Tuning a minibinder against an Aha1-like domain

The starting design was a 74-residue helical minibinder set against an Actinomycetes protein containing an Activator of Hsp90 ATPase homologue 1/2-like C-terminal domain. All the structures and binding outcomes here came from prediction, and none was measured.

Target sequence: MHALSVERTIDAAPEAVFDAFIALYDSDRPDWVVDSSLDLRVGGRWSVAFQVPDGPAFREERTITALDRPHLLEYAVTAVYGGVPTFDTTVQVTIDGGRVRLAQQGFPAPETRDVFAGAWPDVLAELDRRVSGRPS

Starting binder: MKKERLEDFLRRVKEKFEDNPDISEKLEELIERVKKGEFSPVHFKEFLEVFEEVKEATGDASYIAALFFLYPPA

The binder's first helix lay along a target helix, with R5, R12 and K16 forming salt bridges to the target's D122, D114 and E111, and F9 resting on V115. Its fourth helix met a hydrophobic patch that included the target's F50, F58, F87 and F116, while its third reached P53, P56 and Y81. Each variant was built on the best design so far, called the template. Substitutions always refer to binder positions.

The first variant changed L to K at position 48, in the third helix, where the leucine had leaned on the target's P56 and Y81. Versus the template, it was predicted to be the weaker binder. The lysine found no stable partner, and the binder's A65 and F69 lost touch with the target's F58. A flexible, charged side chain was probably a poor cover for those two rings.

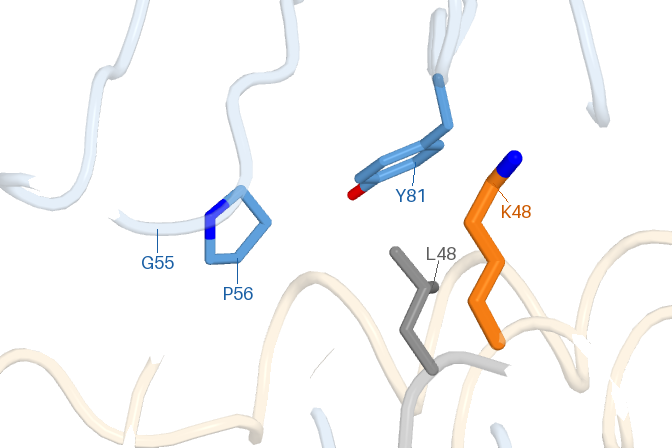
L to K at position 48 near the target's P56 and Y81, with the old side chain gray, the new one orange and target residues blue. Here and below, any dashes link polar atoms that lie close in one sampled model; the text goes by what most predictions agree on, which may be fewer bonds.

Next came R to Y at position 12, in the first helix. The arginine had touched the target's E111 and formed a salt bridge with D114. The computed verdict was a greatly impaired binder. The variant could not be placed reliably on the target, so there were no trustworthy contacts to explain the drop.

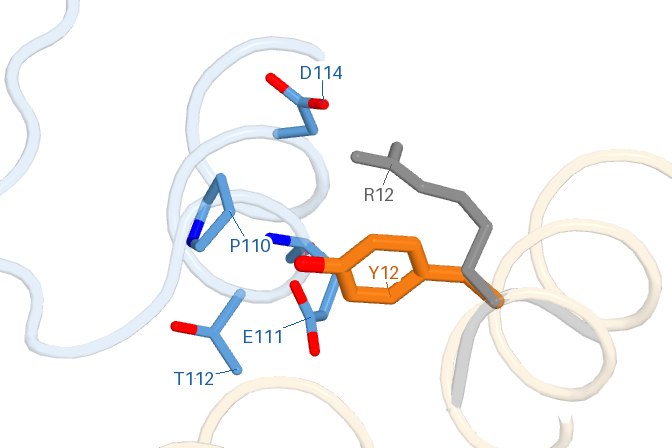
R to Y at position 12, laid onto the earlier design's pose beside the target's E111 and D114.

Early in the fourth helix, I to T at position 64 replaced a side chain that sat against the target's Y81. According to the prediction, this variant bound worse than the template. Threonine still reached Y81, but the binder's E52 lost its hydrogen bond to that tyrosine and F68 lost contact with it. The smaller, more polar residue may have loosened the whole cluster, despite new contacts elsewhere.

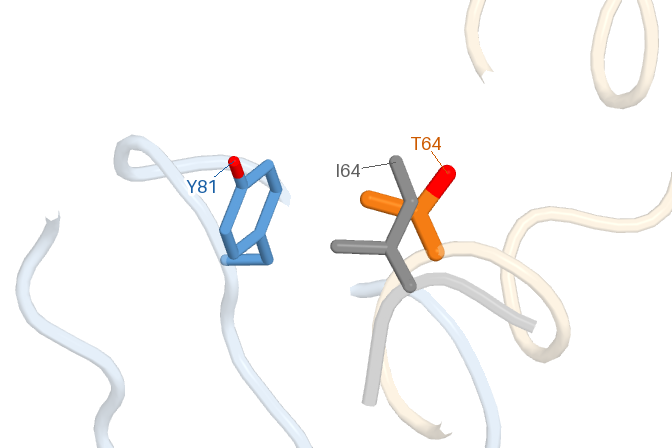
I to T at position 64, with the target's Y81.

Further along that helix was F to I at position 69, where the phenylalanine had met the target's F50, F58 and F116. Against the template, the variant was expected to be the stronger binder, and it became the new template. Isoleucine kept F116 and picked up V115, leaving the other rings. A compact, branched side chain perhaps fitted this spot more comfortably than a bulky aromatic one.

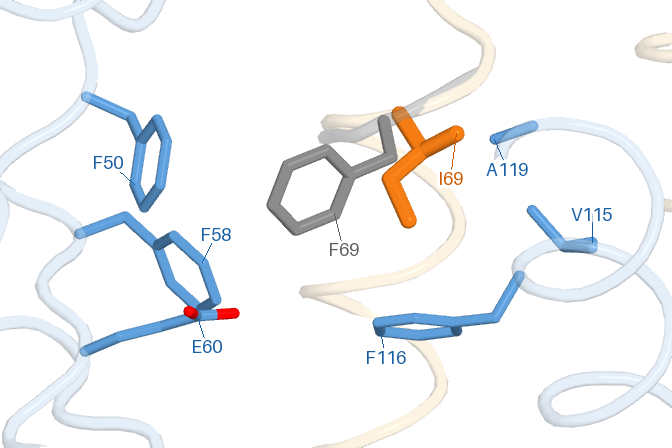
F to I at position 69, among the target's F50, F58, V115 and F116.

In the binder's tail, P to I at position 72 replaced a proline that only grazed the target's P53. The modelled result was an improved binder, and this substitution was carried forward too. Isoleucine settled against the target's W32 and F50, while the binder's F44 shifted from P53 to V52 and P56. The likely benefit was that a nearly idle position now covered aromatic surface.

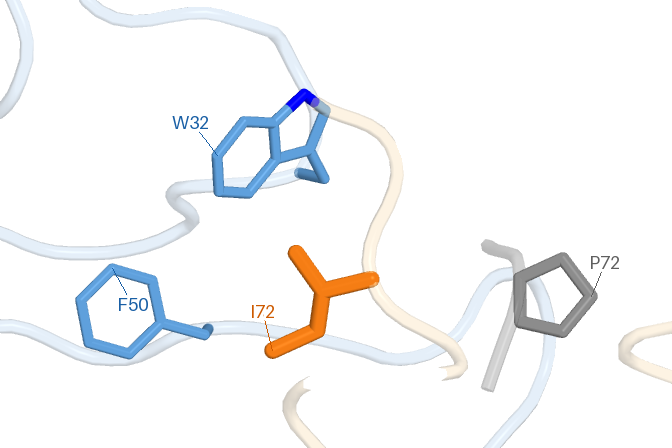
P to I at position 72 by the target's W32 and F50, with the old binder laid onto the new pose.

One variant combined R to M at position 5, F to Y at positions 44 and 68, and P to I at position 73. R5 had held the target's G118 and D122, F44 had touched V52 and P56, F68 had spanned a patch including F58 and Y81, and P73 had met W32 and P53, with a backbone hydrogen bond to W32. The prediction had this variant binding far worse than the template.

M5 kept only a touch on G118, Y44 moved to P53, and I73 left W32 for A119. Y68 gained a hydrogen bond to the backbone of P56. The lost polar links or the displaced tail could have mattered, but no single substitution could be blamed.

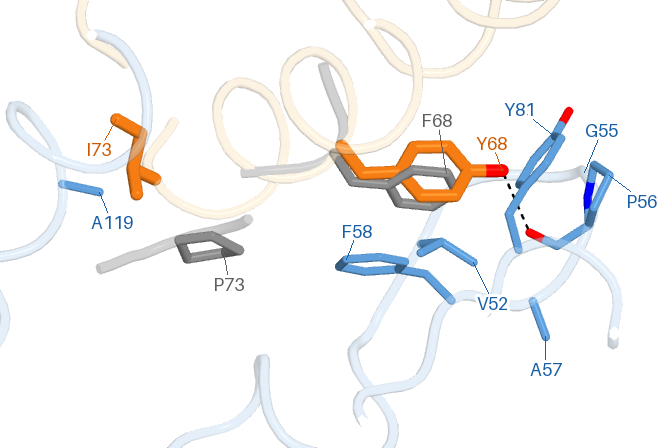
F to Y at position 68 and P to I at position 73, with target residues including P56, F58, Y81 and A119.

In the third helix, P to H at position 41 altered a residue that rested on the target's P53. Compared with the template, this was predicted to be an equally good binder, so the template stayed. Histidine made the same contact, suggesting that either ring could serve there.

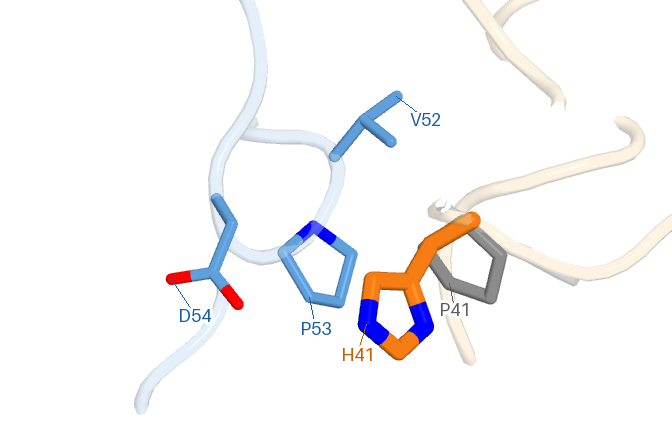
P to H at position 41, near the target's V52, P53 and D54.

Another variant changed A to P at position 65, where alanine had touched the target's F58 and F87. The computed call was an equivalent binder, and it was not adopted. Proline added the target's A79 and T86, but the binder's D60 lost P108 and S62 lost its hold on T112. These changes may have cancelled out. Proline often disrupts helices, but tends to be tolerated in the first turn, as here.

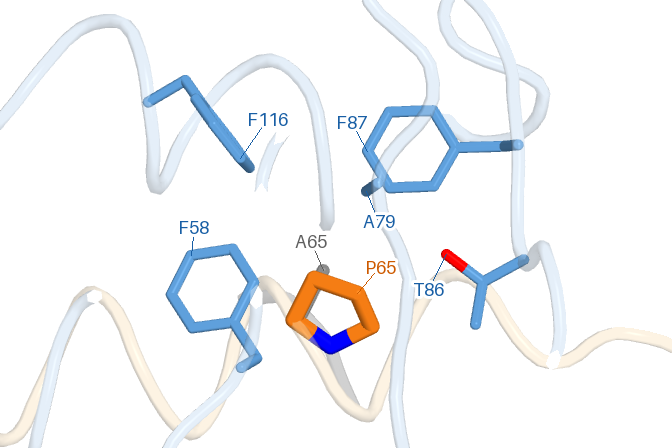
A to P at position 65, with the target's F58, A79, T86 and F87.

At the fourth helix's far end, Y to F at position 71 removed the hydroxyl from a ring touching the target's V52. According to the model, the variant bound about as well as the template, which was retained. Phenylalanine only brushed V52, so the hydroxyl and the closer contact apparently added little.

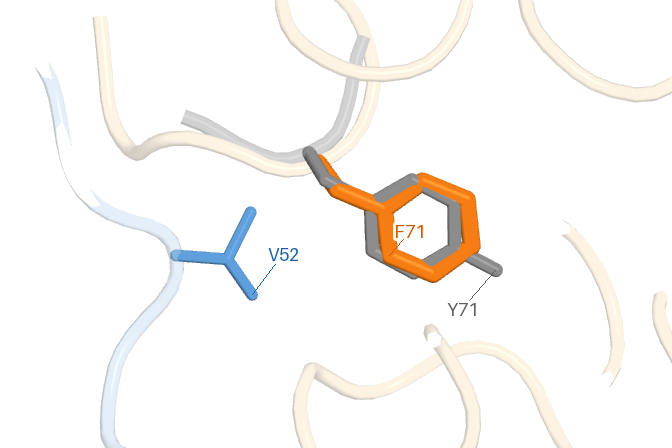
Y to F at position 71, beside the target's V52.

Back in the first helix came F to N at position 9, where the ring had lain against the target's E111 and V115. Versus the template, this was expected to be much the weaker binder. Asparagine kept only V115. A small polar group probably could not replace the ring's hydrophobic cover, and may also have supported the binder's own fold less well.

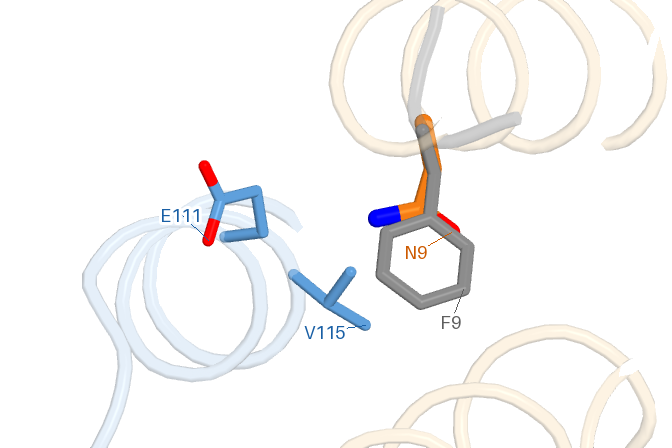
F to N at position 9, with the target's E111 and V115.

Then I to V at position 69 shortened the side chain touching the target's V115 and F116. The predicted verdict was an equivalent binder, and isoleucine stayed. Valine kept both partners, consistent with a site that suited branched aliphatic residues without needing isoleucine's extra carbon.

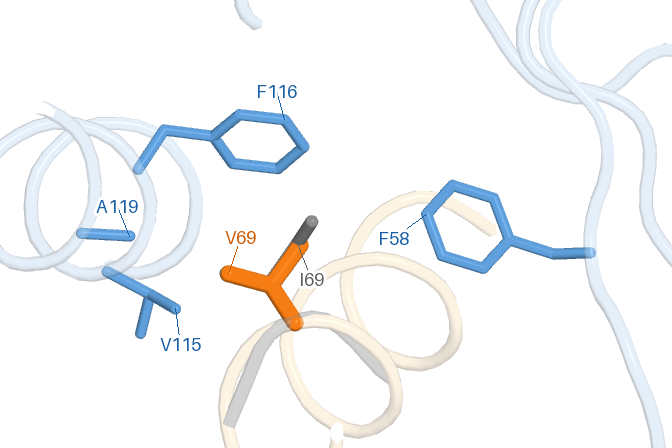
I to V at position 69, with the target's V115 and F116.

Another combination brought together R to Q at position 5, A to Q at position 61, Y to V at position 71 and P to L at position 73. R5 had engaged the target's G118 and D122, A61 had touched T86, Y71 had met V52, and P73 had held W32 and P53. By the prediction, the variant bound far worse than the template.

Q5 scarcely reached G118, though the binder's K2 took up a salt bridge with D122. Q61 kept T86, V71 had no lasting contact, and L73 touched W32 without the hydrogen bond. The binder's I72 also lost F50. A disturbed tail was a plausible cause, but these substitutions were not separated.

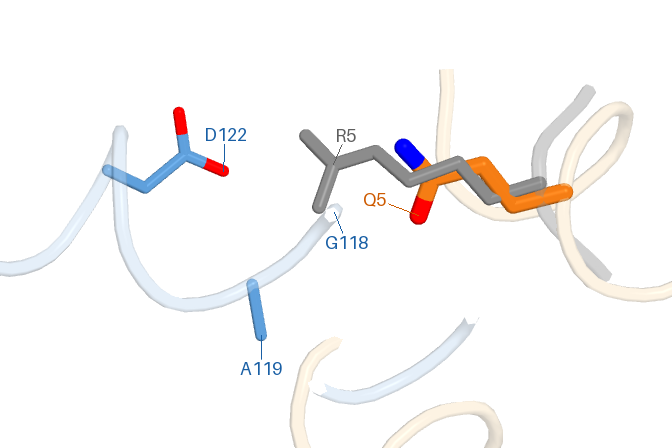
R to Q at position 5, near the target's G118, A119 and D122.

With R to V at position 12, the arginine touching the target's E111 and bridging to D114 was replaced again. Set against the template, this was modelled as an equally good binder, and it was not kept. Valine touched only E111, while the binder's F9 and Y63 gained contact with T112. The salt bridge therefore seemed dispensable.

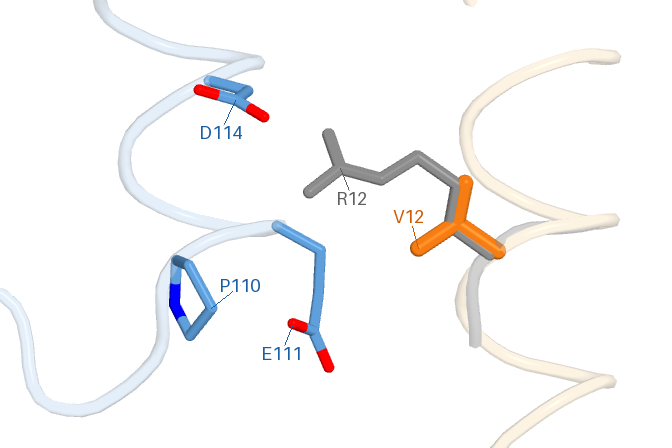
R to V at position 12, with the target's P110, E111 and D114.

R to Y at position 12 was then tried on this later template, again removing the arginine's links to the target's E111 and D114. The computed verdict was an impaired binder. Tyrosine hardly touched E111, and the surrounding shifts resembled those with valine. Since valine had also lacked the salt bridge, an awkward fit for the bulky ring was the likelier cause, though the contacts did not show it.

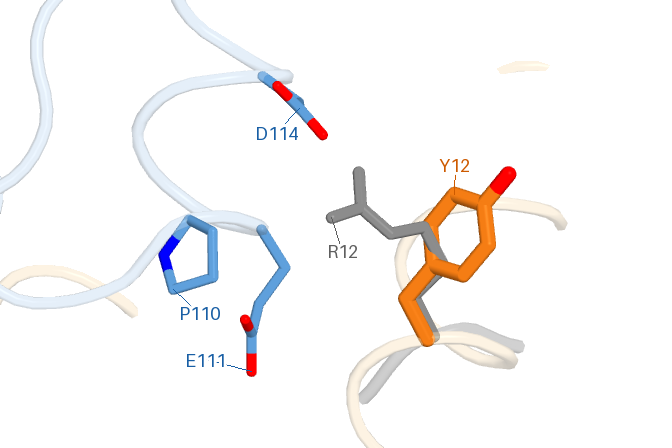
R to Y at position 12, beside the target's E111 and D114.

R to N at position 5 replaced the arginine that hydrogen-bonded to the backbone of the target's G118 and paired with D122. According to the prediction, the variant bound much like the template, which stayed in place. Asparagine made no consistent target contact. Losing R5's links was thus unlikely, by itself, to explain the earlier combinations' large drops.

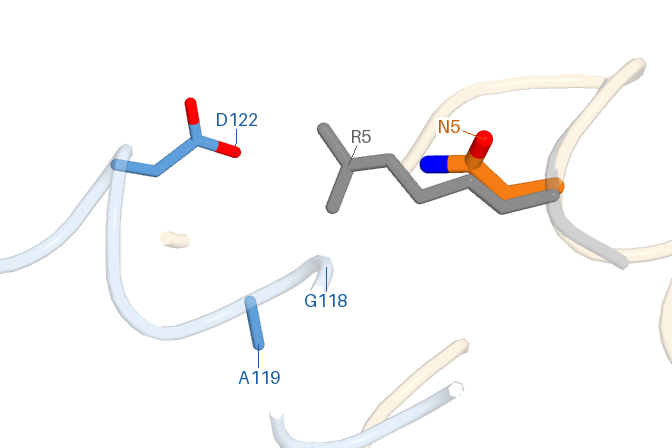
R to N at position 5, with the target's G118, A119 and D122.

A further variant joined K to R at position 16, P to H at position 41, A to N at position 61 and A to P at position 65. K16 had paired with the target's E111, P41 had touched P53, A61 had met T86, and A65 had sat against F58 and F87. Versus the template, it was predicted to be the stronger binder, and all four substitutions were kept.

R16 and H41 preserved the old contacts. N61 added a hydrogen bond to the backbone of the target's P85, and P65 again added A79 and T86, while the binder's D60 and S62 lost some contacts. H41 and P65 had each made no clear difference alone, so the gain could have come from N61, R16 or the combination.

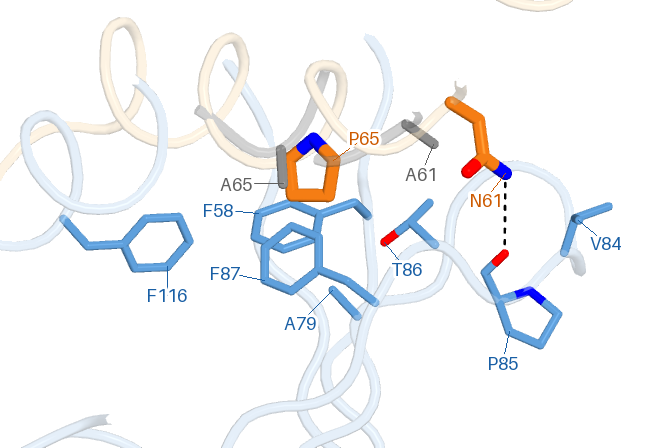
A to P at position 65 and A to N at position 61, with the target's F58, A79, P85, T86 and F87.

That variant was the best overall, with a confidently modelled interface and far better predicted binding than the start. It carried R16, H41, N61, P65, I69 and I72.

Final binder: MKKERLEDFLRRVKERFEDNPDISEKLEELIERVKKGEFSHVHFKEFLEVFEEVKEATGDNSYIPALFILYIPA

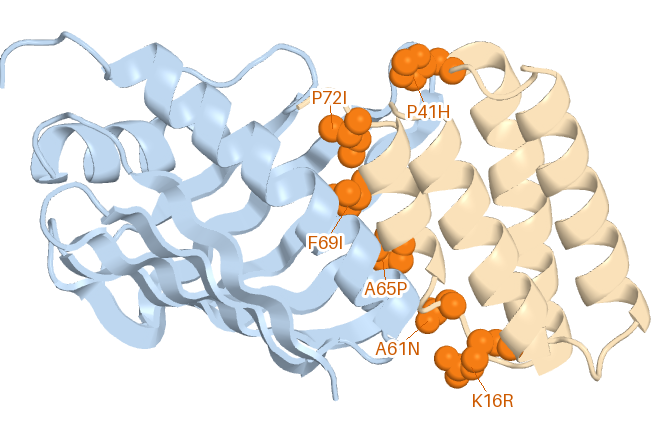
The final complex, with the target pale blue, the binder pale orange and side chains that differ from the start as orange spheres.

For this target, the predictions favored hydrophobic side chains of the right shape: phenylalanine at binder position 9 over the target's V115, leucine at 48 and isoleucine at 64 around Y81, isoleucine or valine at 69 against V115 and F116, and isoleucine at 72 against W32 and F50. The binder's F68 spanned much of the hydrophobic patch, though it was never changed alone. R16, H41, N61 and P65 were favored as a set, and the salt bridges from positions 5 and 12 each appeared optional.

The predictions argued against the polar or charged replacements tried at positions 9, 48 and 64, tyrosine at 12 and a return to phenylalanine at 69. They also suggested caution with the binder's P73, since both variants that replaced it fared much worse, although each carried other substitutions.